The binder covers a surface of an NB-ARC domain-containing protein from Malpighiales made up of an exposed strand edge, the loops around it and a neighboring helix. At the start, the binder's third strand pairs with that edge, and its second helix lies against nearby hydrophobic side chains. All structures here are models, and the effects on binding are estimates drawn from them, untested by experiment.

Target sequence: MKVAGCSMVTEIVANEEEGIKDEIIFSKLEILELHRLPSLTSFCSEKHSFDFPSLVEVTVEQCPGMKFFSNGALSTPKLRRVKLTEEDKKGSWVGNLNTTIQQLSTQTKAQIAESSSS

Starting binder: GKTYTLKLEFEFKDGKKRKFTVKFTVTSSDKDKISKKVANKIYNKLKKELNNEDNGVKKIKIELDGEDDSESSRLLSELMTYLFLMFALILNQ

Structure prediction before any mutation:
């Protein structure tokens, strides 16, 4: 029998006063910025569900290993753009946060390859 | 052991910012103890300080600095995930 997901949280016996739920909601967060996280591969690789009802913008700057946002269910009803730099006011958005990050990662690799082929 | 610096910045809706810097060292022999200790310390500090800023968090910035190695990578990702789960518990009140 395994406890998937937050196994580290379930093993923190002395600090169970604030239990962590499978469904995580950030009701007031409008902007998330991940900056210079060289080992990051995703925001969450577990099957937690995330709800970001107010999230409008995500910046993922200098996170070269990041391929997707999360493996669980993801609700971002107000999200309009994902940016690779803070200076990019336009950003990218294809209707899904995971897909947008995946496409940006693929486009960056293609552009780097094209630049180095001279 | 490898040493890491975690920097957290919270920007609130009134424009106020709070910054936290946590340094910790990861070794194979202390892996579970260090993770619990760091997580509990961060949680208690954030709960106290963010409860005083009861106007909602607009932006979270996370930066982690340190050497990338395979033994620490999983632990660091789980620590980041745990911190975000705790942010949900603290910030949705």
């Amino acid at each position: 029998m395994k406890v998937a997901g937050c196994s580290m949280v379930t093993e923190i016996v002395a600090n169970e006063e604030e239990g962590i739920k499978d469904e995580i909601i950030f009701s007031k967060l409008e902007i998330l910025e991940l900056h210079r996280l060289p080992s990051l591969t995703s925001f969450c690789s577990e099957k937690h569900s995330f709800d970001f009802p107010s999230l409008v913008e995500v910046t993922v700057e200098q996170c070269p290993g990041m391929k997707f946002f999360s493996n669980g269910a993801l609700s971002t009803p107000k999200l309009r753009r994902v940016k690779l730099t803070e200076e990019d006011k336009k950003g990218s958005w294809v209707g899904n946060l995971n897909t947008t990050i995946q496409q940006l990662s693929t486009q960056t690799k293609a552009q780097i390859a094209e630049s180095s082929s001279s | 052991g490898k040493t890491y610096t975690l920097k957290l910045e919270f920007e609130f809706k009134d424009g106020k910012k709070r910054k936290f810097t946590v340094k910790f060292t990861v070794t194979s022999s202390d892996k579970d103890k260090i993770s619990k200790k760091v997580a509990n310390k961060i949680y208690n500090k954030l709960k106290k300080e963010l409860n005083n800023e009861d106007n909602g968090v607009k932006k979270i910035k996370i930066e982690l600095d340190g050497e990338d190695d395979s033994e620490s990578s999983r632990l660091l990702s789980e620590l980041m995930t745990y911190l975000f789960l705790m942010f949900a518990l603290i910030l949705n009140q």

Each variant makes substitutions in the working design, the best binder so far, and is compared with it.

## Positions 13 and 65

What does K13→Y + D65→L do to the starting binder?

The pair is predicted to boost binding and enters the working design. Where K13 only grazed target K28 and E30, tyrosine packs against and hydrogen-bonds to both. L65 settles against target R36, and in a shifted pose binder K61 gains a salt bridge to target E86. Neither substitution can be credited alone.

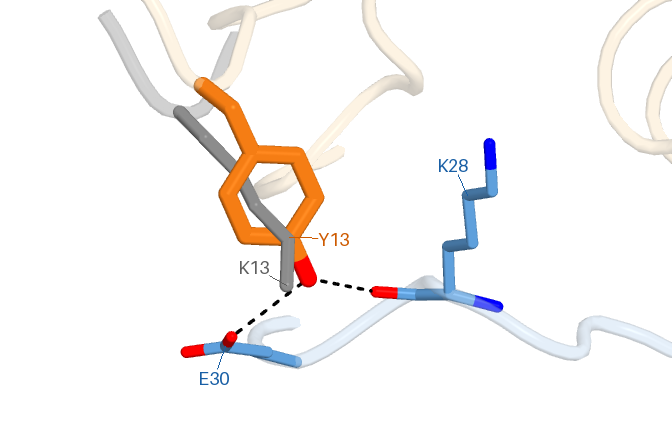
K13→Y beside target K28 and E30, with the old side chain gray, the new one orange and target residues blue. Here and below, any dashes link polar atoms that lie close in one sampled model; the description keeps to bonds found in a majority of the models.

## Position 85

How does L85→Y fare on the second helix?

The score is essentially unchanged, so leucine stays. Tyrosine keeps contact with target I24 but trades packing on I12 for packing and a hydrogen bond with E16, apparently an even exchange.

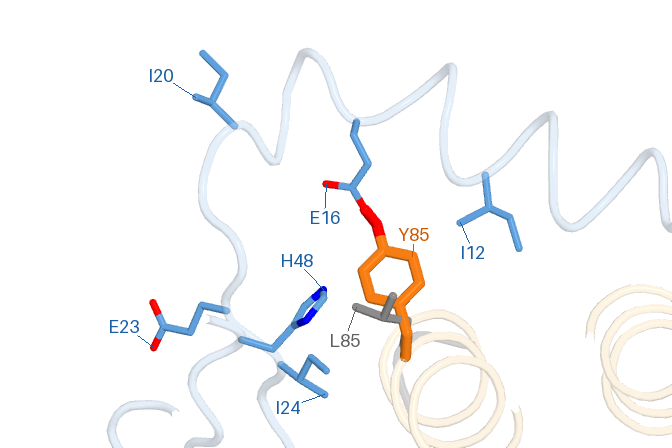
L85→Y amid target I12, E16, I20, E23, I24 and H48.

## Position 63

What follows from E63→L on the pairing strand?

The variant ties in silico and is not adopted. Leucine packs on target H35 and R36 as glutamate did, but without the salt bridge to R36, which therefore seems dispensable.

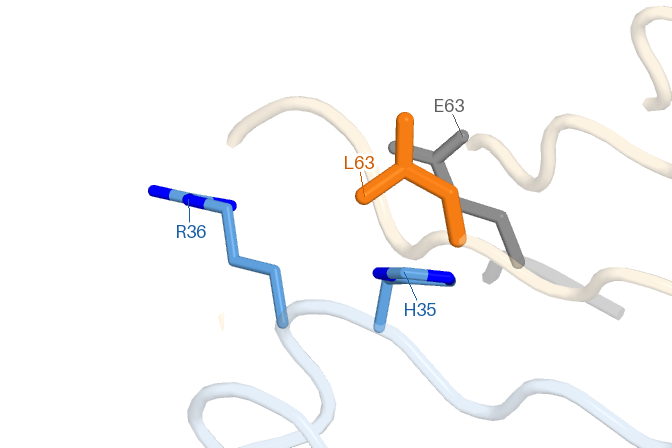
E63→L next to target H35 and R36.

## Position 62

What about I62→R, one residue earlier?

It is predicted to diminish binding sharply and is discarded. I62 pairs its backbone with target E33 and H35 and rests its side chain on L34. The variant has no reliable placement, perhaps because this hydrophobic spot needs something more compact and uncharged.

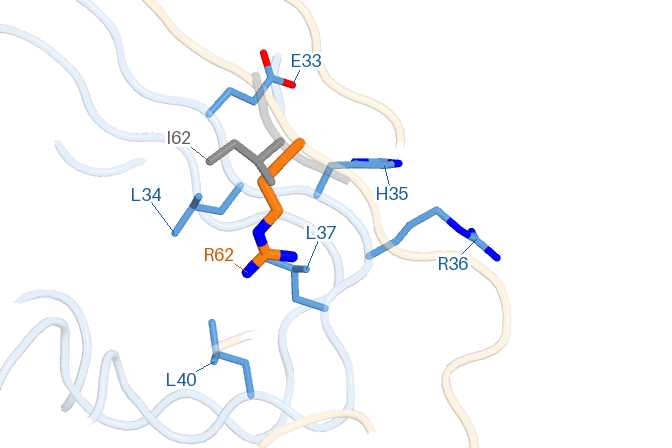
I62→R overlaid on the earlier pose, with target E33, L34, H35, R36, L37 and L40.

## Positions 61, 84, 87 and 93

How does K61→E + F84→Y + F87→I + Q93→F compare?

The set is far inferior by the score and is dropped, with no trustworthy pose. K61 formed a salt bridge with target E86, both phenylalanines packed on target F26, and Q93 had no stable contact. Charge reversal near E86 is one plausible cause among several.

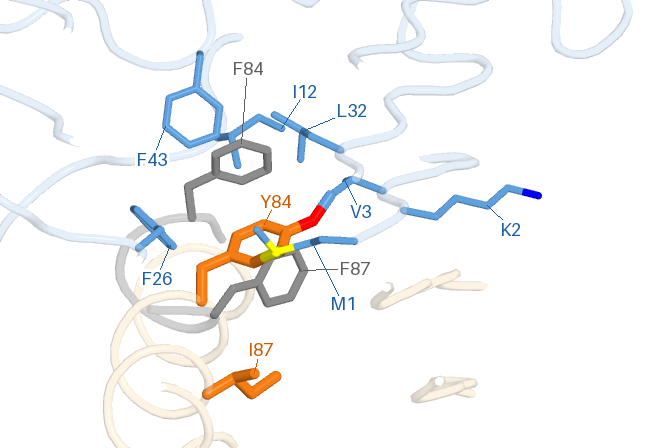
F84→Y and F87→I, shown with target M1, K2, V3, I12, F26, L32 and F43.

## Position 76

What happens with L76→Q on the second helix?

It is computed to be favorable and joins the working design. Glutamine retains leucine's packing on target S39 and L40 and adds hydrogen bonds to their backbone. Leucine may be an awkward match for this loop, though the new bonds need not be the reason for the gain.

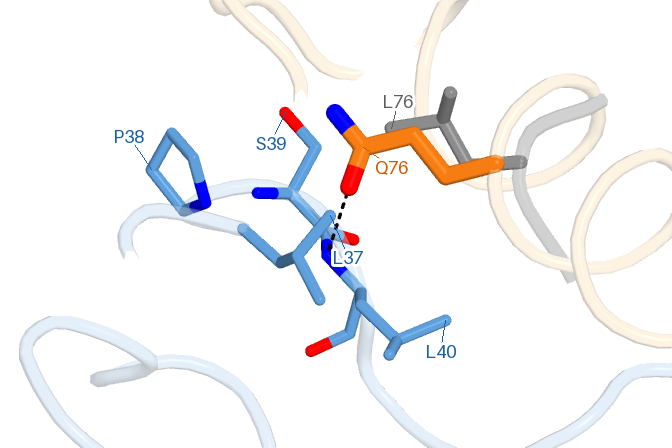
L76→Q against target L37, P38, S39 and L40.

## Position 65

Does L65→N make a difference?

No real change in binding is predicted, and leucine remains. Asparagine also packs on target R36 and adds a hydrogen bond, suggesting that polar and nonpolar side chains serve equally here.

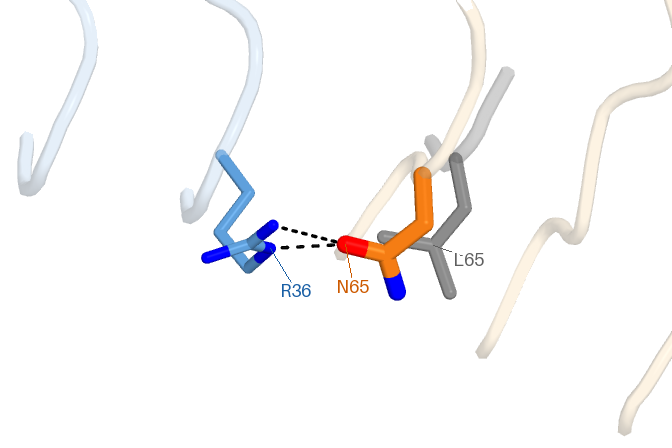
L65→N beside target R36.

## Position 59

What is the effect of K59→L on the pairing strand?

This is expected to hurt badly and is rejected. Lysine packed on target I31 and E33 and formed salt bridges with E33 and E86. With leucine the docking becomes uncertain, probably because this acidic patch favors a positive charge.

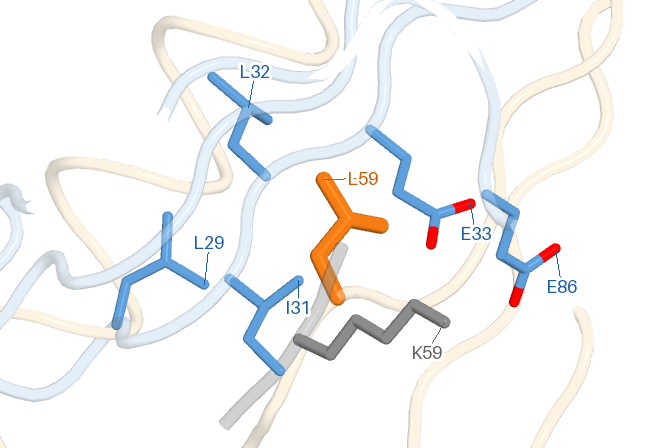
K59→L superimposed on the earlier pose, near target L29, I31, L32, E33 and E86.

## Positions 59, 76, 81 and 84

Where does K59→F + Q76→Y + T81→Y + F84→L lead?

It underperforms heavily in silico and is set aside without a dependable pose. Q76 and T81 hydrogen-bonded to the target backbone, and F84 sat among target F26, L32, F43 and F50. Losing K59 could suffice to explain the drop, so little is learned about the other three.

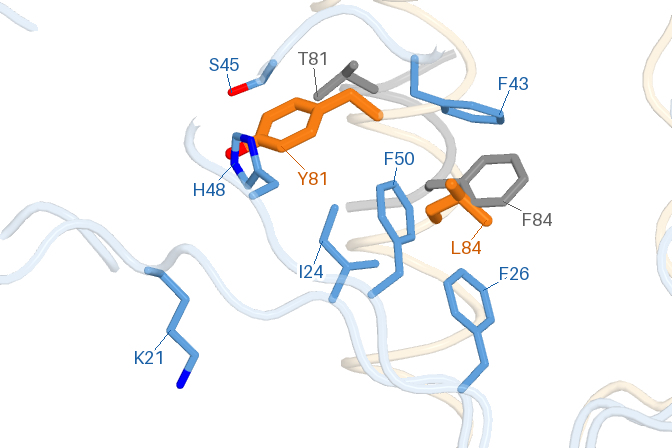
F84→L and T81→Y laid onto the earlier pose, with target K21, I24, F26, F43, S45, H48 and F50.

## Position 77

How does S77→K turn out?

Lysine is superior by the score and is carried forward. Serine hydrogen-bonded to the backbone of target S42 and packed on C44, whereas lysine only skims the loop from L40 to E46. Its own contacts do not explain the gain, although binder Y43, M80 and T81 pick up new ones.

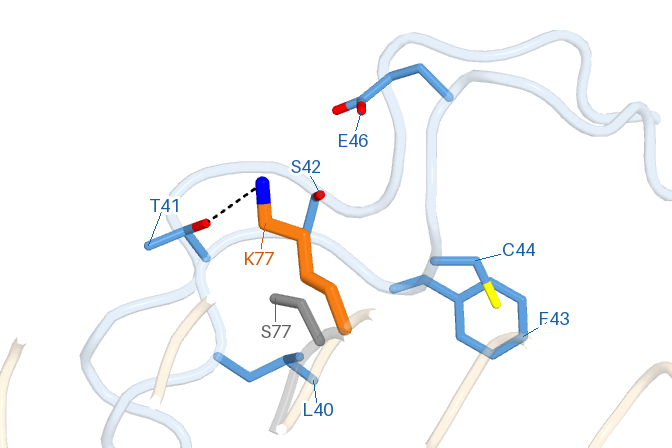
S77→K along target L40, T41, S42, F43, C44 and E46.

## Positions 59, 60, 63 and 80

What comes of K59→M + I60→R + E63→Q + M80→F?

The combination is computed to be strongly unfavorable and is not kept. No convincing complex emerges. It removes K59's charge, puts arginine where I60 packed on target L29 and L32, neutralizes E63, and enlarges M80, which lay against target L34, L40 and F43. The blame cannot be divided.

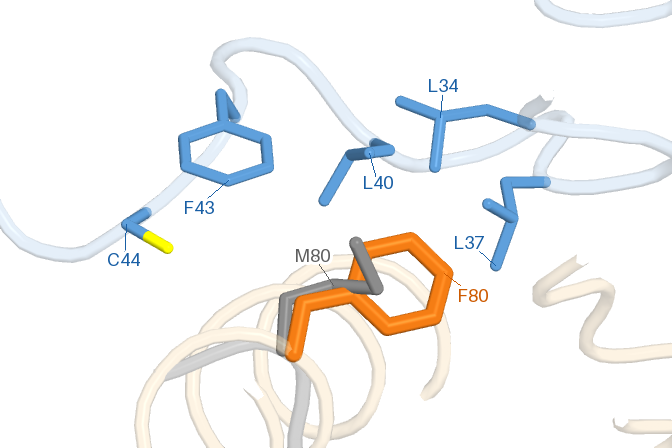
M80→F overlaid on the earlier pose, among target L34, L37, L40, F43 and C44.

## Positions 36, 43, 62 and 86

And K36→H + Y43→N + I62→Y + M86→W?

This variant is predicted to diminish binding and is passed over. Position 43 loses its packing on target G5 and V9, while 36 and 86 lose faint contacts. The binder docks differently, with Y62 pairing with target K2 and A4 instead of E33 and H35. Tyrosine may be too bulky for the original site, but it is not tested alone.

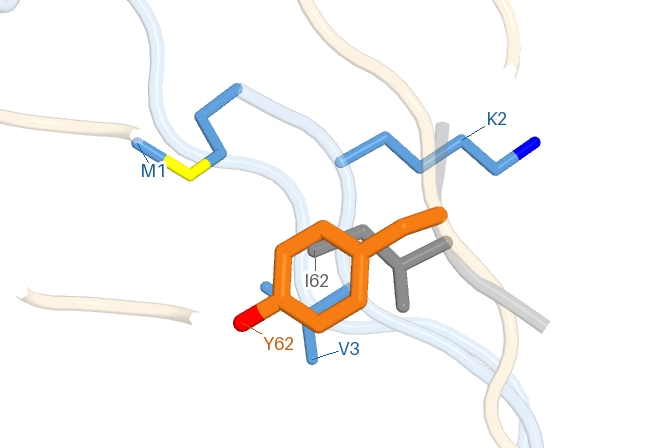
I62→Y with the old binder laid onto the new pose, near target M1, K2 and V3.

## Position 85 again

What does L85→F change?

It underperforms in silico, so leucine is retained. L85 now touches target I12, E16, I24 and H48, and phenylalanine keeps only the last two. Unlike tyrosine, it has no hydroxyl to offer E16, which may leave the lost packing uncompensated.

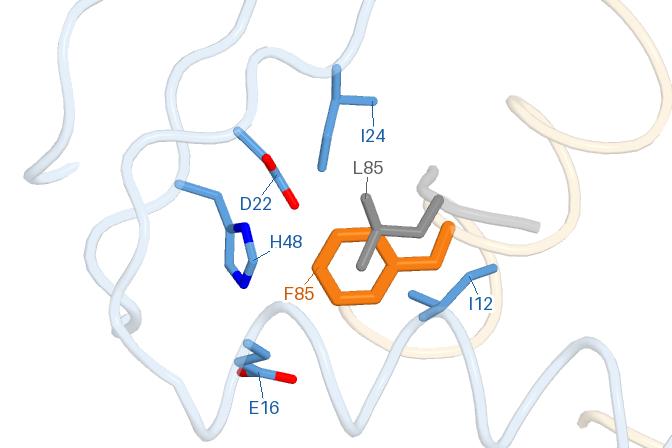
L85→F amid target I12, E16, D22, I24 and H48.

## Positions 61 and 87

How do K61→E + F87→Q perform together?

They are expected to hurt greatly and are abandoned, the pose being unresolved. Glutamate replaces a lysine that bridged to target E86, and glutamine replaces a ring that packed on target F26. Either charge repulsion or lost hydrophobic contact could be responsible.

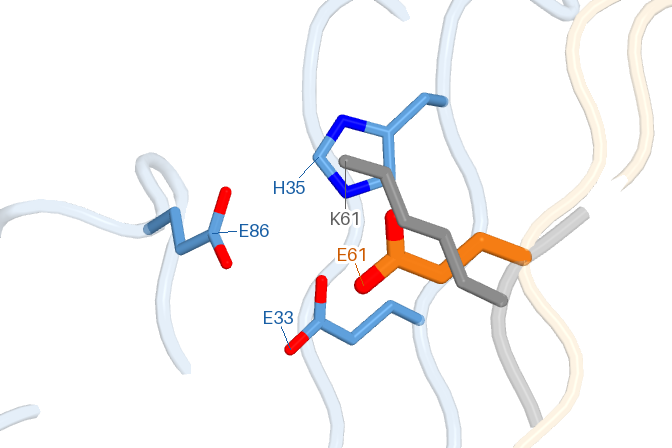
K61→E placed on the earlier pose, facing target E33, H35 and E86.

## Position 73

What is the result of S73→K?

It is inferior by the score, and serine stays. Lysine still packs on target S39 but gives up serine's hydrogen bonds to T41 and the S39 backbone. Binder M80 and T81 also lose contacts, so the cost may depend on how the surrounding helix sits.

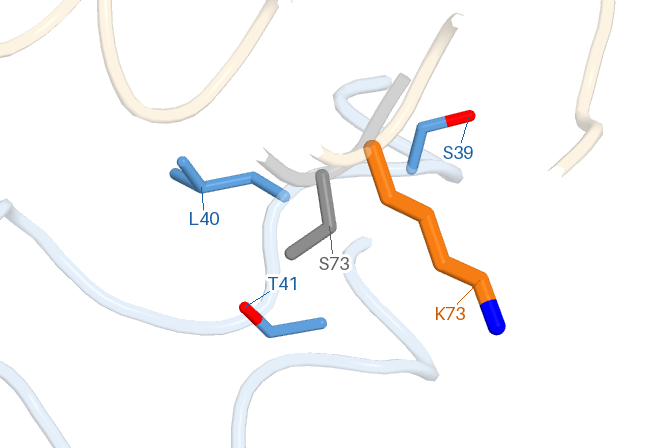
S73→K beside target S39, L40 and T41.

## Position 61

How does K61→Y do on its own?

A steep fall in binding is predicted, and lysine is kept. K61 packed on target E33 and H35 and bridged to E86; tyrosine holds no lasting contact, and the pose shifts. Along with the glutamate variants, this points to a need for positive charge here.

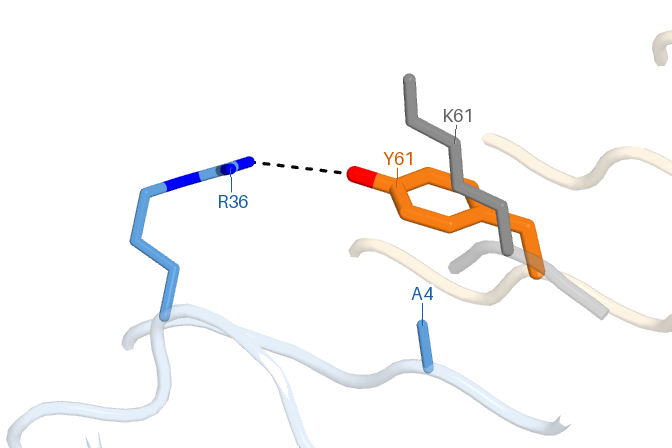
K61→Y with the old binder superimposed on the new pose, near target A4 and R36.

## Positions 69 and 85

What does D69→E + L85→D bring?

The pair is computed to be highly unfavorable and is left behind. Position 69 keeps its backbone hydrogen bond to target S39, but D85 exchanges all of leucine's packing for a hydrogen bond to target H48. A short acid between target I12, I24 and acidic E16 is the likelier culprit.

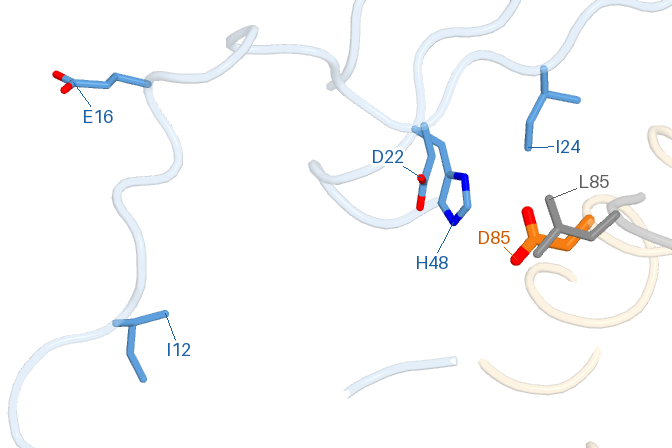
L85→D among target I12, E16, D22, I24 and H48.

## Positions 56, 73, 81 and 84

How does G56→P + S73→K + T81→Y + F84→I measure up?

It outperforms in silico and becomes the working design. P56 packs on target K28, which glycine only brushed. Y81 trades threonine's contacts with target S45 for hydrogen bonds to E16 and H48 and packing on C44, E46 and H48. I84 leaves target F26 and L32, keeps F43 and F50, and adds C44. Binder K61 switches its salt bridge from target E86 to E33.

K73 again loses serine's hydrogen bonds, so its earlier cost is either outweighed or absent in this setting. No single substitution can claim the gain.

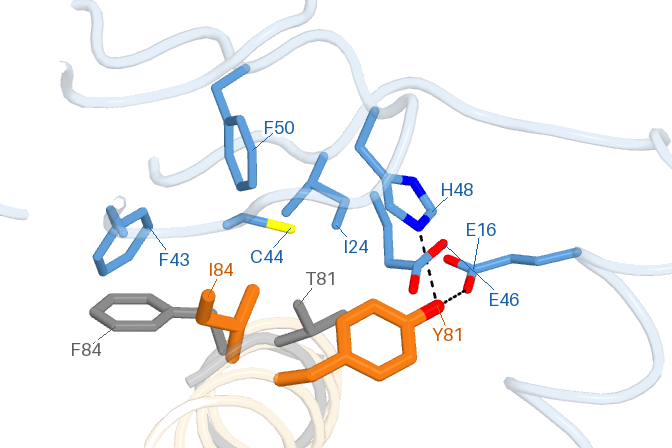
F84→I and T81→Y with target E16, I24, F43, C44, E46, H48 and F50.

## Position 76 again

What does Q76→V do?

Predicted binding holds about level, and glutamine stays. Valine packs on target S39 and L40 without hydrogen-bonding to their backbone, so those bonds appear unnecessary in this design.

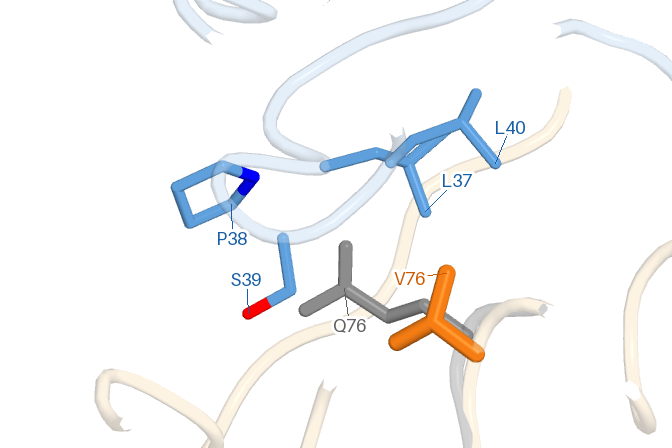
Q76→V against target L37, P38, S39 and L40.

## The resulting design

The best design overall carries K13→Y + G56→P + D65→L + S73→K + L76→Q + S77→K + T81→Y + F84→I. It is far superior to the start by the score, and its interface is modeled with confidence.

Final binder: GKTYTLKLEFEFYDGKKRKFTVKFTVTSSDKDKISKKVANKIYNKLKKELNNEDNPVKKIKIELLGEDDSESKRLQKELMYYLILMFALILNQ

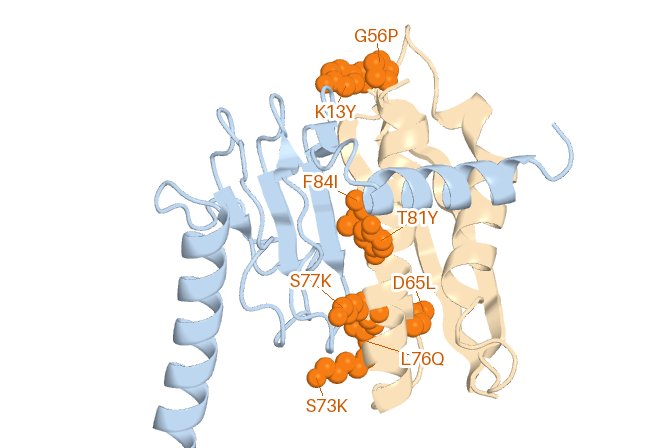
The whole final complex, with the target pale blue, the binder pale orange and the side chains that differ from the start as orange spheres.

## What the target wants

The predictions favor a binder strand, positions 58 to 62, paired with the backbone of target E30 to H35. On one face, isoleucines at binder 60 and 62 meet target L29, L32 and L34. On the other, lysines at 59 and 61 meet the acidic patch of target E33 and E86. Binder 63 and 65, beside target R36, are more permissive.

The favored second helix sets hydrophobic M80, I84, L85 and F87 against target L34, F43, F50, I12 and F26. Glutamine or valine suits binder 76, and lysine beats serine at 77 for unclear reasons. Binder Y13 and Y81 combine packing with hydrogen bonds, though each arrives with other substitutions.

The models argue against removing either strand lysine, placing arginine at 62, or putting phenylalanine and probably aspartate at 85. An added hydrogen bond does not by itself promise stronger predicted binding.